User: How does an antibody grip a surface crowded with positively charged arginines around a tryptophan? My target is a MoaD/ThiS family protein from unclassified Spirochaetota.

Target: MRREINITIKYYSGIARELGLEGYDSAKGVVLTVRAGTRLRTVLRRAGLRRLARYSYFRGGERISAWRVLKDRDEVSCLKPSGGG

Starting antibody Fv: VH: DVQLQESGPSLVKPSQTLSLTCSVTGDSIAGKDWSWIRKFPGNRLEYMGYVDDDGDTYYNPSLKSRISITRDTSKNQYYLDLNSVTTEDTATYYCANAPADYWGQGTLVTVSA VL: DIVLTQSPATLSVTPGNSVSLSCRASQSIGDELHWYQQKSHESPRLLIKYASSRESGIPSRFRGRGRGTRFRLSINSVETEDFGMYFCQQNLIDPFTFGGGTKLEIK

Reply: Carboxylates can pair with arginine's charged tip, while aromatic rings can lie against it or against tryptophan. All structures and binding effects here are computed, not measured. HC and LC mark the binder's heavy and light chains, each numbered sequentially; unmarked residues are the target's. The starting Fv is the first baseline.

User: What would you expect from LC Asp31Gln with LC Glu32Trp, in CDR-L1?

Reply: Expect much weaker predicted binding. Both acids form salt bridges with Arg68, and LC Glu32 also hydrogen-bonds to Ser65. The mutant cannot be placed reliably, plausibly because both charges disappear together.

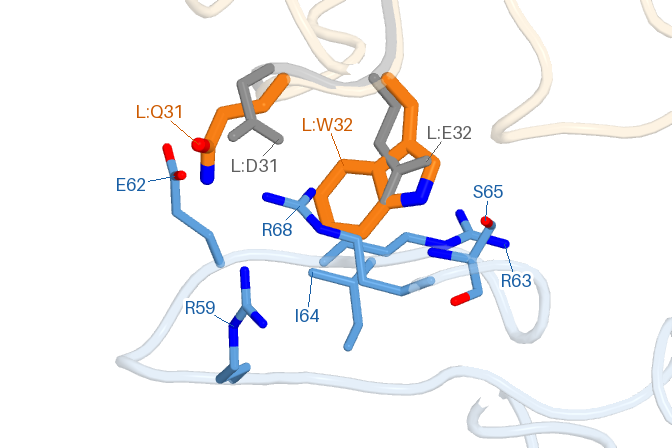
LC Asp31Gln and Glu32Trp overlaid on the baseline pose near Ser65 and Arg68, with old side chains gray, new ones orange and target residues blue. The close-ups each come from a single predicted structure, whose polar contacts are dashed; the description keeps to bonds found in a majority of the models.

User: Would ordering HC Asp54Trp with LC Gly30Tyr give me a better binder?

Reply: Yes, a better one is predicted, and it becomes the baseline. In CDR-H2, HC Trp54 trades a salt bridge with Arg50 for packing against Arg45 and Arg50, while HC Asp56 takes over the bridge. LC Tyr30 rests on Glu62 and Arg63, where glycine only grazes Glu62. The rings probably add contact without sacrificing charge pairing.

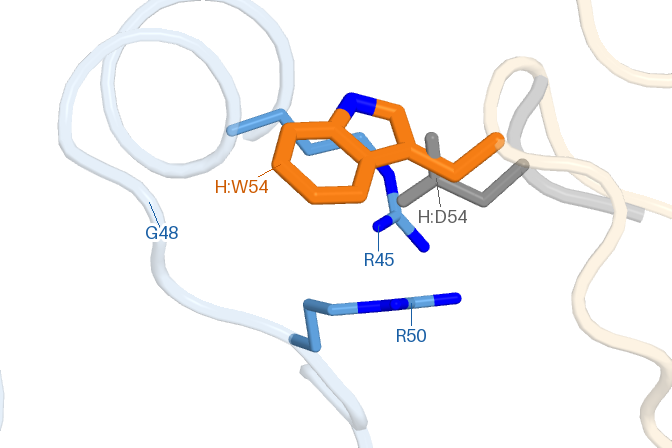
HC Asp54Trp beside Arg45 and Arg50.

User: If built, would LC Tyr50Glu with LC Ile93Gln beat the baseline?

Reply: Probably not; they are predicted to be about even, so the baseline stays. In CDR-L2, LC Glu50 keeps tyrosine's packing on Arg68 and adds a salt bridge, while position 93 still only brushes Arg63. LC Glu32 loses a hydrogen bond to Ser65, perhaps offsetting the gain.

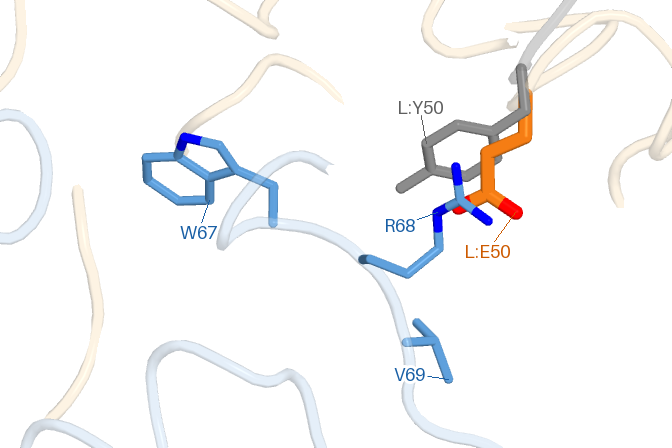
LC Tyr50Glu beside Trp67 and Arg68.

User: How would you describe the impact of HC Asp33Gly with HC Tyr50Phe?

Reply: Strongly negative, by prediction. HC Asp33, in CDR-H1, bridges to Arg41 and packs against Trp67; glycine does neither. HC Phe50 keeps tyrosine's contact with Trp67, so the missing aspartate is the likelier cause.

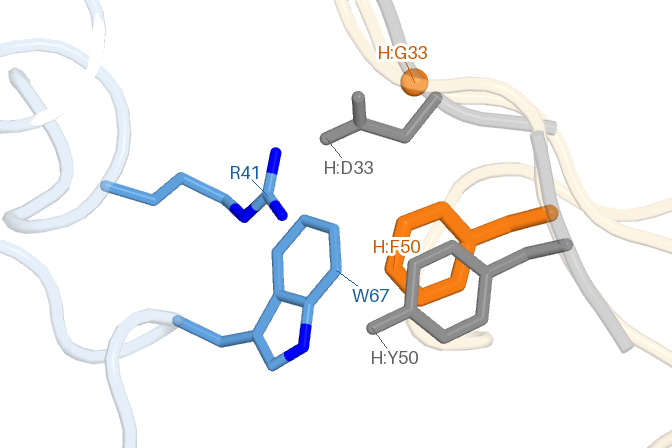
HC Asp33Gly and Tyr50Phe near Arg41 and Trp67.

User: Is the mutant with HC Asp53Ser, LC Tyr30Leu and LC Leu92Gly a better binder?

Reply: No, it is predicted to be far poorer, with no dependable pose. It removes an acid paired with Arg45, the ring on Glu62 and Arg63, and the CDR-L3 leucine covering Arg63, Ile64 and Ser65. Any of these could matter.

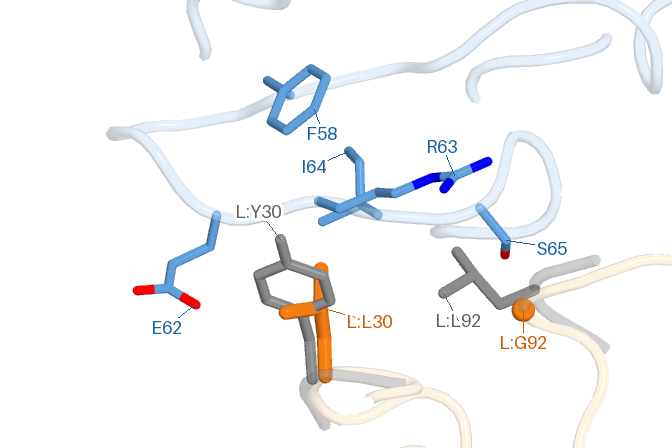
LC Tyr30Leu and Leu92Gly overlaid on the baseline pose near Glu62, Arg63 and Ile64.

User: With HC Asp33Leu, HC Tyr58Phe and LC Tyr50Phe, does the binder hold on more tightly?

Reply: Seemingly not; its modelled grip loosens greatly. HC Leu33 packs against Arg41 and Trp67 but cannot form the salt bridge. LC Phe50 still meets Arg68, and HC position 58 makes no stable contact either way. This suggests that bulk cannot replace charge at HC position 33.

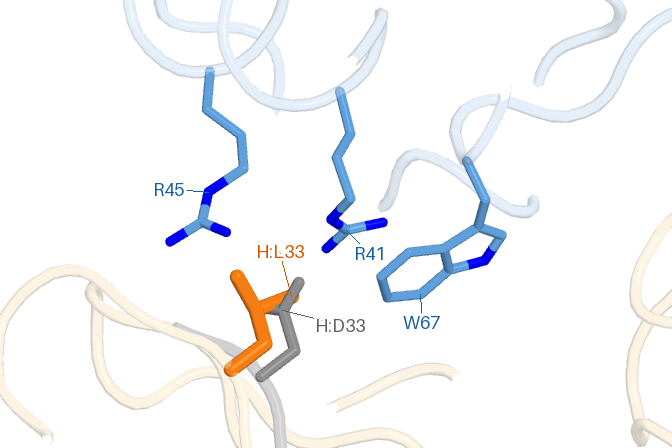
HC Asp33Leu among Arg41, Arg45 and Trp67.

User: What should I expect from LC Tyr30Trp, Leu92Tyr and Asp94Glu?

Reply: Much weaker predicted binding. Both new rings hydrogen-bond to Glu62, and LC Glu94 to Ser65, but the binder shifts. Packing on Arg63 goes, as do the HC Asp101 bridge to Arg39 and LC Glu32's hold on Ile64 and the Ser65 backbone. The larger rings may not fit the old arrangement.

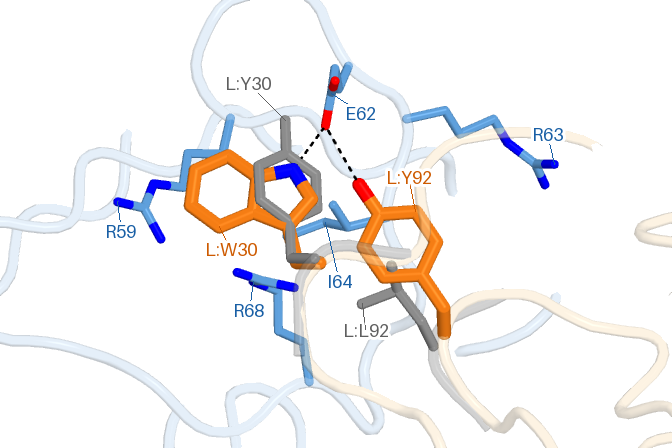
LC Tyr30Trp and Leu92Tyr near Glu62, Ile64 and Arg68, with the old binder overlaid on the new pose.

User: Is HC Tyr50Met with LC Asn91Tyr and LC Leu92Trp worth ordering?

Reply: No, it is predicted to bind worse. HC Met50 still meets Trp67, LC Tyr91 only skims Ser65 and Trp67, and LC Trp92 covers the same residues as leucine. Yet the pose moves, separating HC Asp33 from Trp67 and HC Asp53 from Arg45. Extra bulk in CDR-L3 may be responsible.

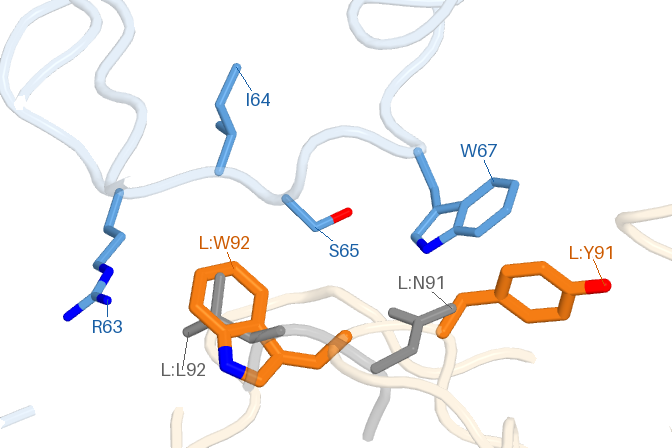
LC Asn91Tyr and Leu92Trp beside Arg63, Ile64, Ser65 and Trp67.

User: Would HC Asp33Tyr with HC Asp53Thr beat the baseline?

Reply: Probably not; it is predicted to fall far short, and no trustworthy pose emerges. The acids pairing with Arg41 and Arg45 both go, plausibly leaving that helix's charge poorly balanced.

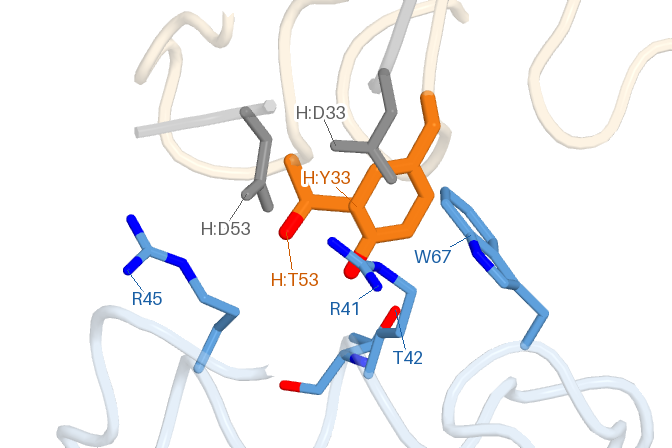
HC Asp33Tyr and Asp53Thr near Arg41, Arg45 and Trp67.

User: What is the impact of HC Asp56Tyr, LC Tyr30Lys and LC Asp31Ser?

Reply: Very negative, in the model. HC Tyr56 packs against and hydrogen-bonds to Arg50, but that salt bridge is lost, as is the one from LC Asp31 to Arg68. LC Lys30 hardly reaches Arg63. Dropping two acids and adding a base probably suits this positive surface badly.

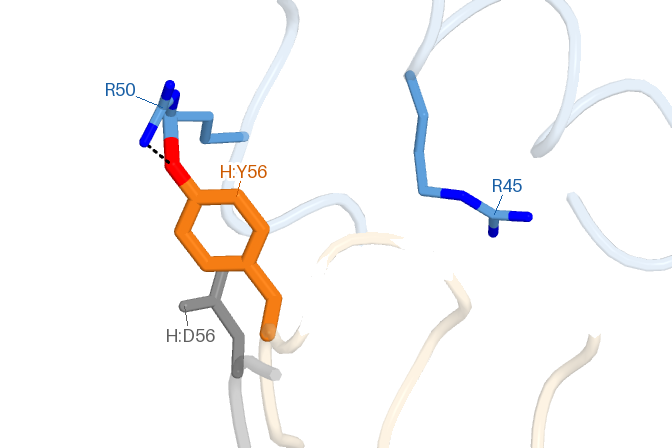
HC Asp56Tyr beside Arg45 and Arg50.

User: Is the HC Asp56Glu, LC Ile93Gln and LC Asp94Glu version a better binder?

Reply: Yes, it is predicted to be better and becomes the baseline. HC Glu56 switches its bridge from Arg50 to Arg45 and hydrogen-bonds to the Arg51 backbone. LC Gln93 hydrogen-bonds to Arg63, and LC Glu94 packs against Ala53; their predecessors only graze these residues. Longer reach with unchanged charge may explain the gain.

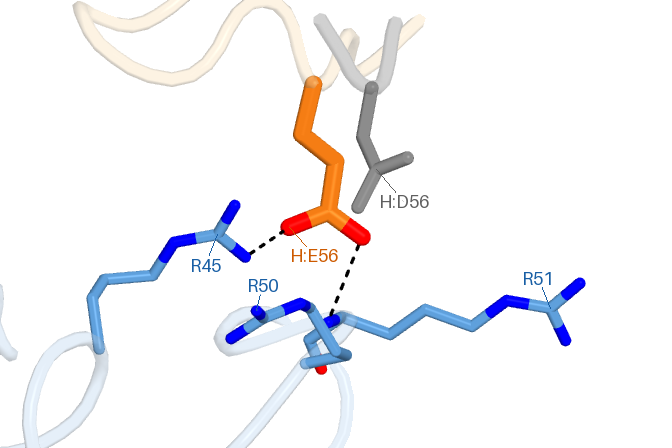
HC Asp56Glu among Arg45, Arg50 and Arg51.

User: Does LC Tyr50Glu with LC Asn91Leu tighten the hold?

Reply: Seemingly not; the predicted grip loosens. LC Glu50 again bridges to Arg68, and LC Leu91 hydrogen-bonds to Ser65 through its backbone, where asparagine barely makes contact. These gains do not explain the decline.

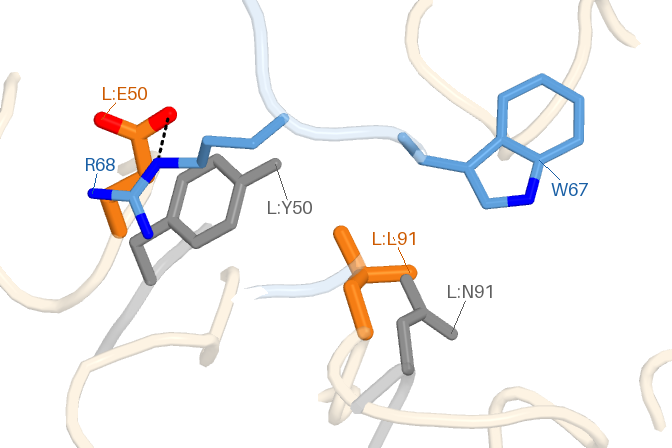
LC Tyr50Glu and Asn91Leu near Trp67 and Arg68.

User: What would you expect from HC Asp53Gln, HC Gly55Asp and LC Tyr50Glu?

Reply: Stronger predicted binding, making this the baseline. HC Asp53 has no stable contact by now, so replacing it may cost little; glutamine just brushes Thr42. HC Asp55, like glycine, has no steady partner. LC Glu50 adds its Arg68 bridge, and HC Glu56 gains packing on Arg51. Given its mixed history, LC Glu50 cannot take sole credit.

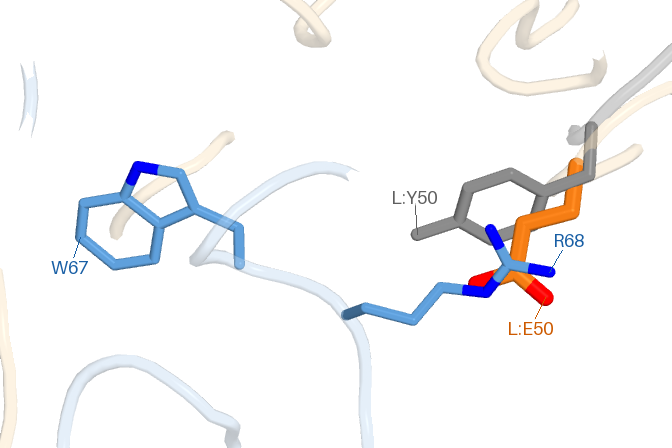
LC Tyr50Glu beside Trp67 and Arg68.

User: Would ordering LC Glu32Tyr with LC Asn91Lys improve on that?

Reply: No, a worse binder is predicted. LC Tyr32 keeps the Ile64 and Ser65 contacts but trades the Arg68 salt bridge for packing and a hydrogen bond. LC Lys91 keeps the backbone bond to Ser65 while adding positive charge. Heavy-chain bridges to Arg39 and Arg41 also vanish. Poorer charge matching is a plausible cause.

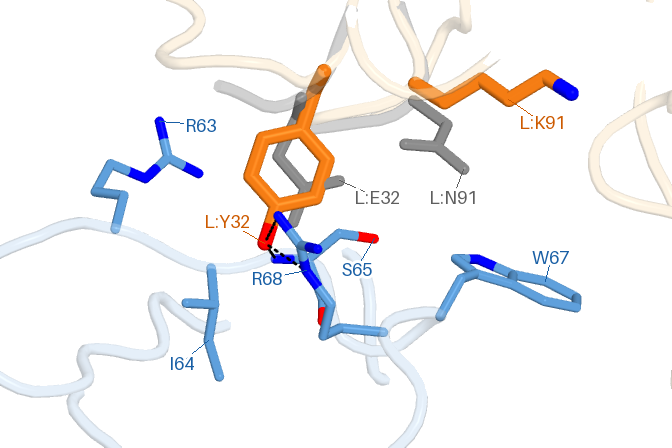
LC Glu32Tyr and Asn91Lys near Ile64, Ser65 and Arg68.

User: Would HC Trp54Asp, LC Tyr30Gly and LC Gln93Ile beat the baseline?

Reply: Probably not; these reversions are predicted to fall far short. HC Asp54 bridges to Arg45 and Arg50 but loses tryptophan's packing on Thr42 and Arg46. LC Gly30 lets go of Glu62 and Arg63, and LC Ile93 cannot keep the hydrogen bond to Arg63. Added salt bridges apparently do not repay these losses.

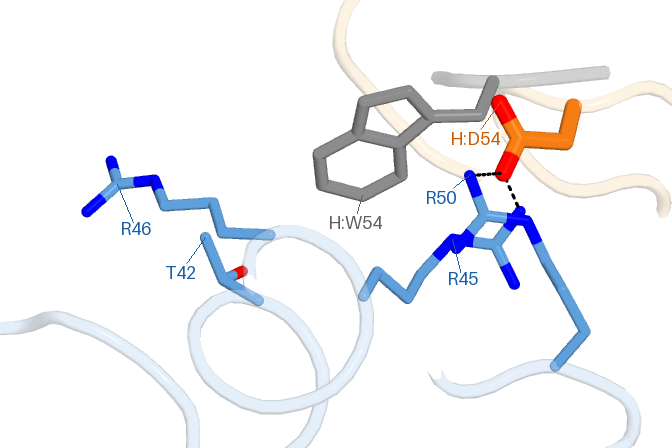
HC Trp54Asp among Thr42, Arg45, Arg46 and Arg50.

User: Which design is best overall, and what does this target want?

Reply: The current baseline, predicted to bind far better than the start, with a confidently modelled interface. It carries HC Asp53Gln, Asp54Trp, Gly55Asp and Asp56Glu, plus LC Gly30Tyr, Tyr50Glu, Ile93Gln and Asp94Glu.

Its sequence: VH: DVQLQESGPSLVKPSQTLSLTCSVTGDSIAGKDWSWIRKFPGNRLEYMGYVDQWDETYYNPSLKSRISITRDTSKNQYYLDLNSVTTEDTATYYCANAPADYWGQGTLVTVSA VL: DIVLTQSPATLSVTPGNSVSLSCRASQSIYDELHWYQQKSHESPRLLIKEASSRESGIPSRFRGRGRGTRFRLSINSVETEDFGMYFCQQNLQEPFTFGGGTKLEIK

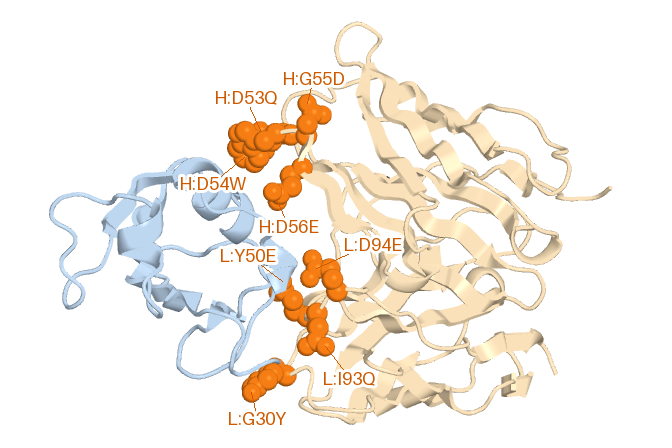
The whole complex, with the target pale blue, the binder pale orange and side chains that differ from the start as orange spheres.

Substitutions come in groups, so individual roles are inferred. The predictions favor acids facing the arginines: HC Asp33 and Asp52 at Arg41, HC Glu56 at Arg50, HC Asp101 at Arg39, and LC Asp31, Glu32 and Glu50 at Arg68. They also favor rings at HC Trp54, against the Arg45 helix, and LC Tyr30, against Glu62 and Arg63, with polar LC Gln93 reaching Arg63. HC Tyr50, Ala98 and Pro99 and LC Phe96 pack around Trp67, while mid-sized LC Leu92 covers Ile64.

They disfavor removing the acids at HC 33 or LC 31 and 32, adding lysines near this positive surface, enlarging LC Asn91, and replacing LC Leu92 with glycine or a bulky ring.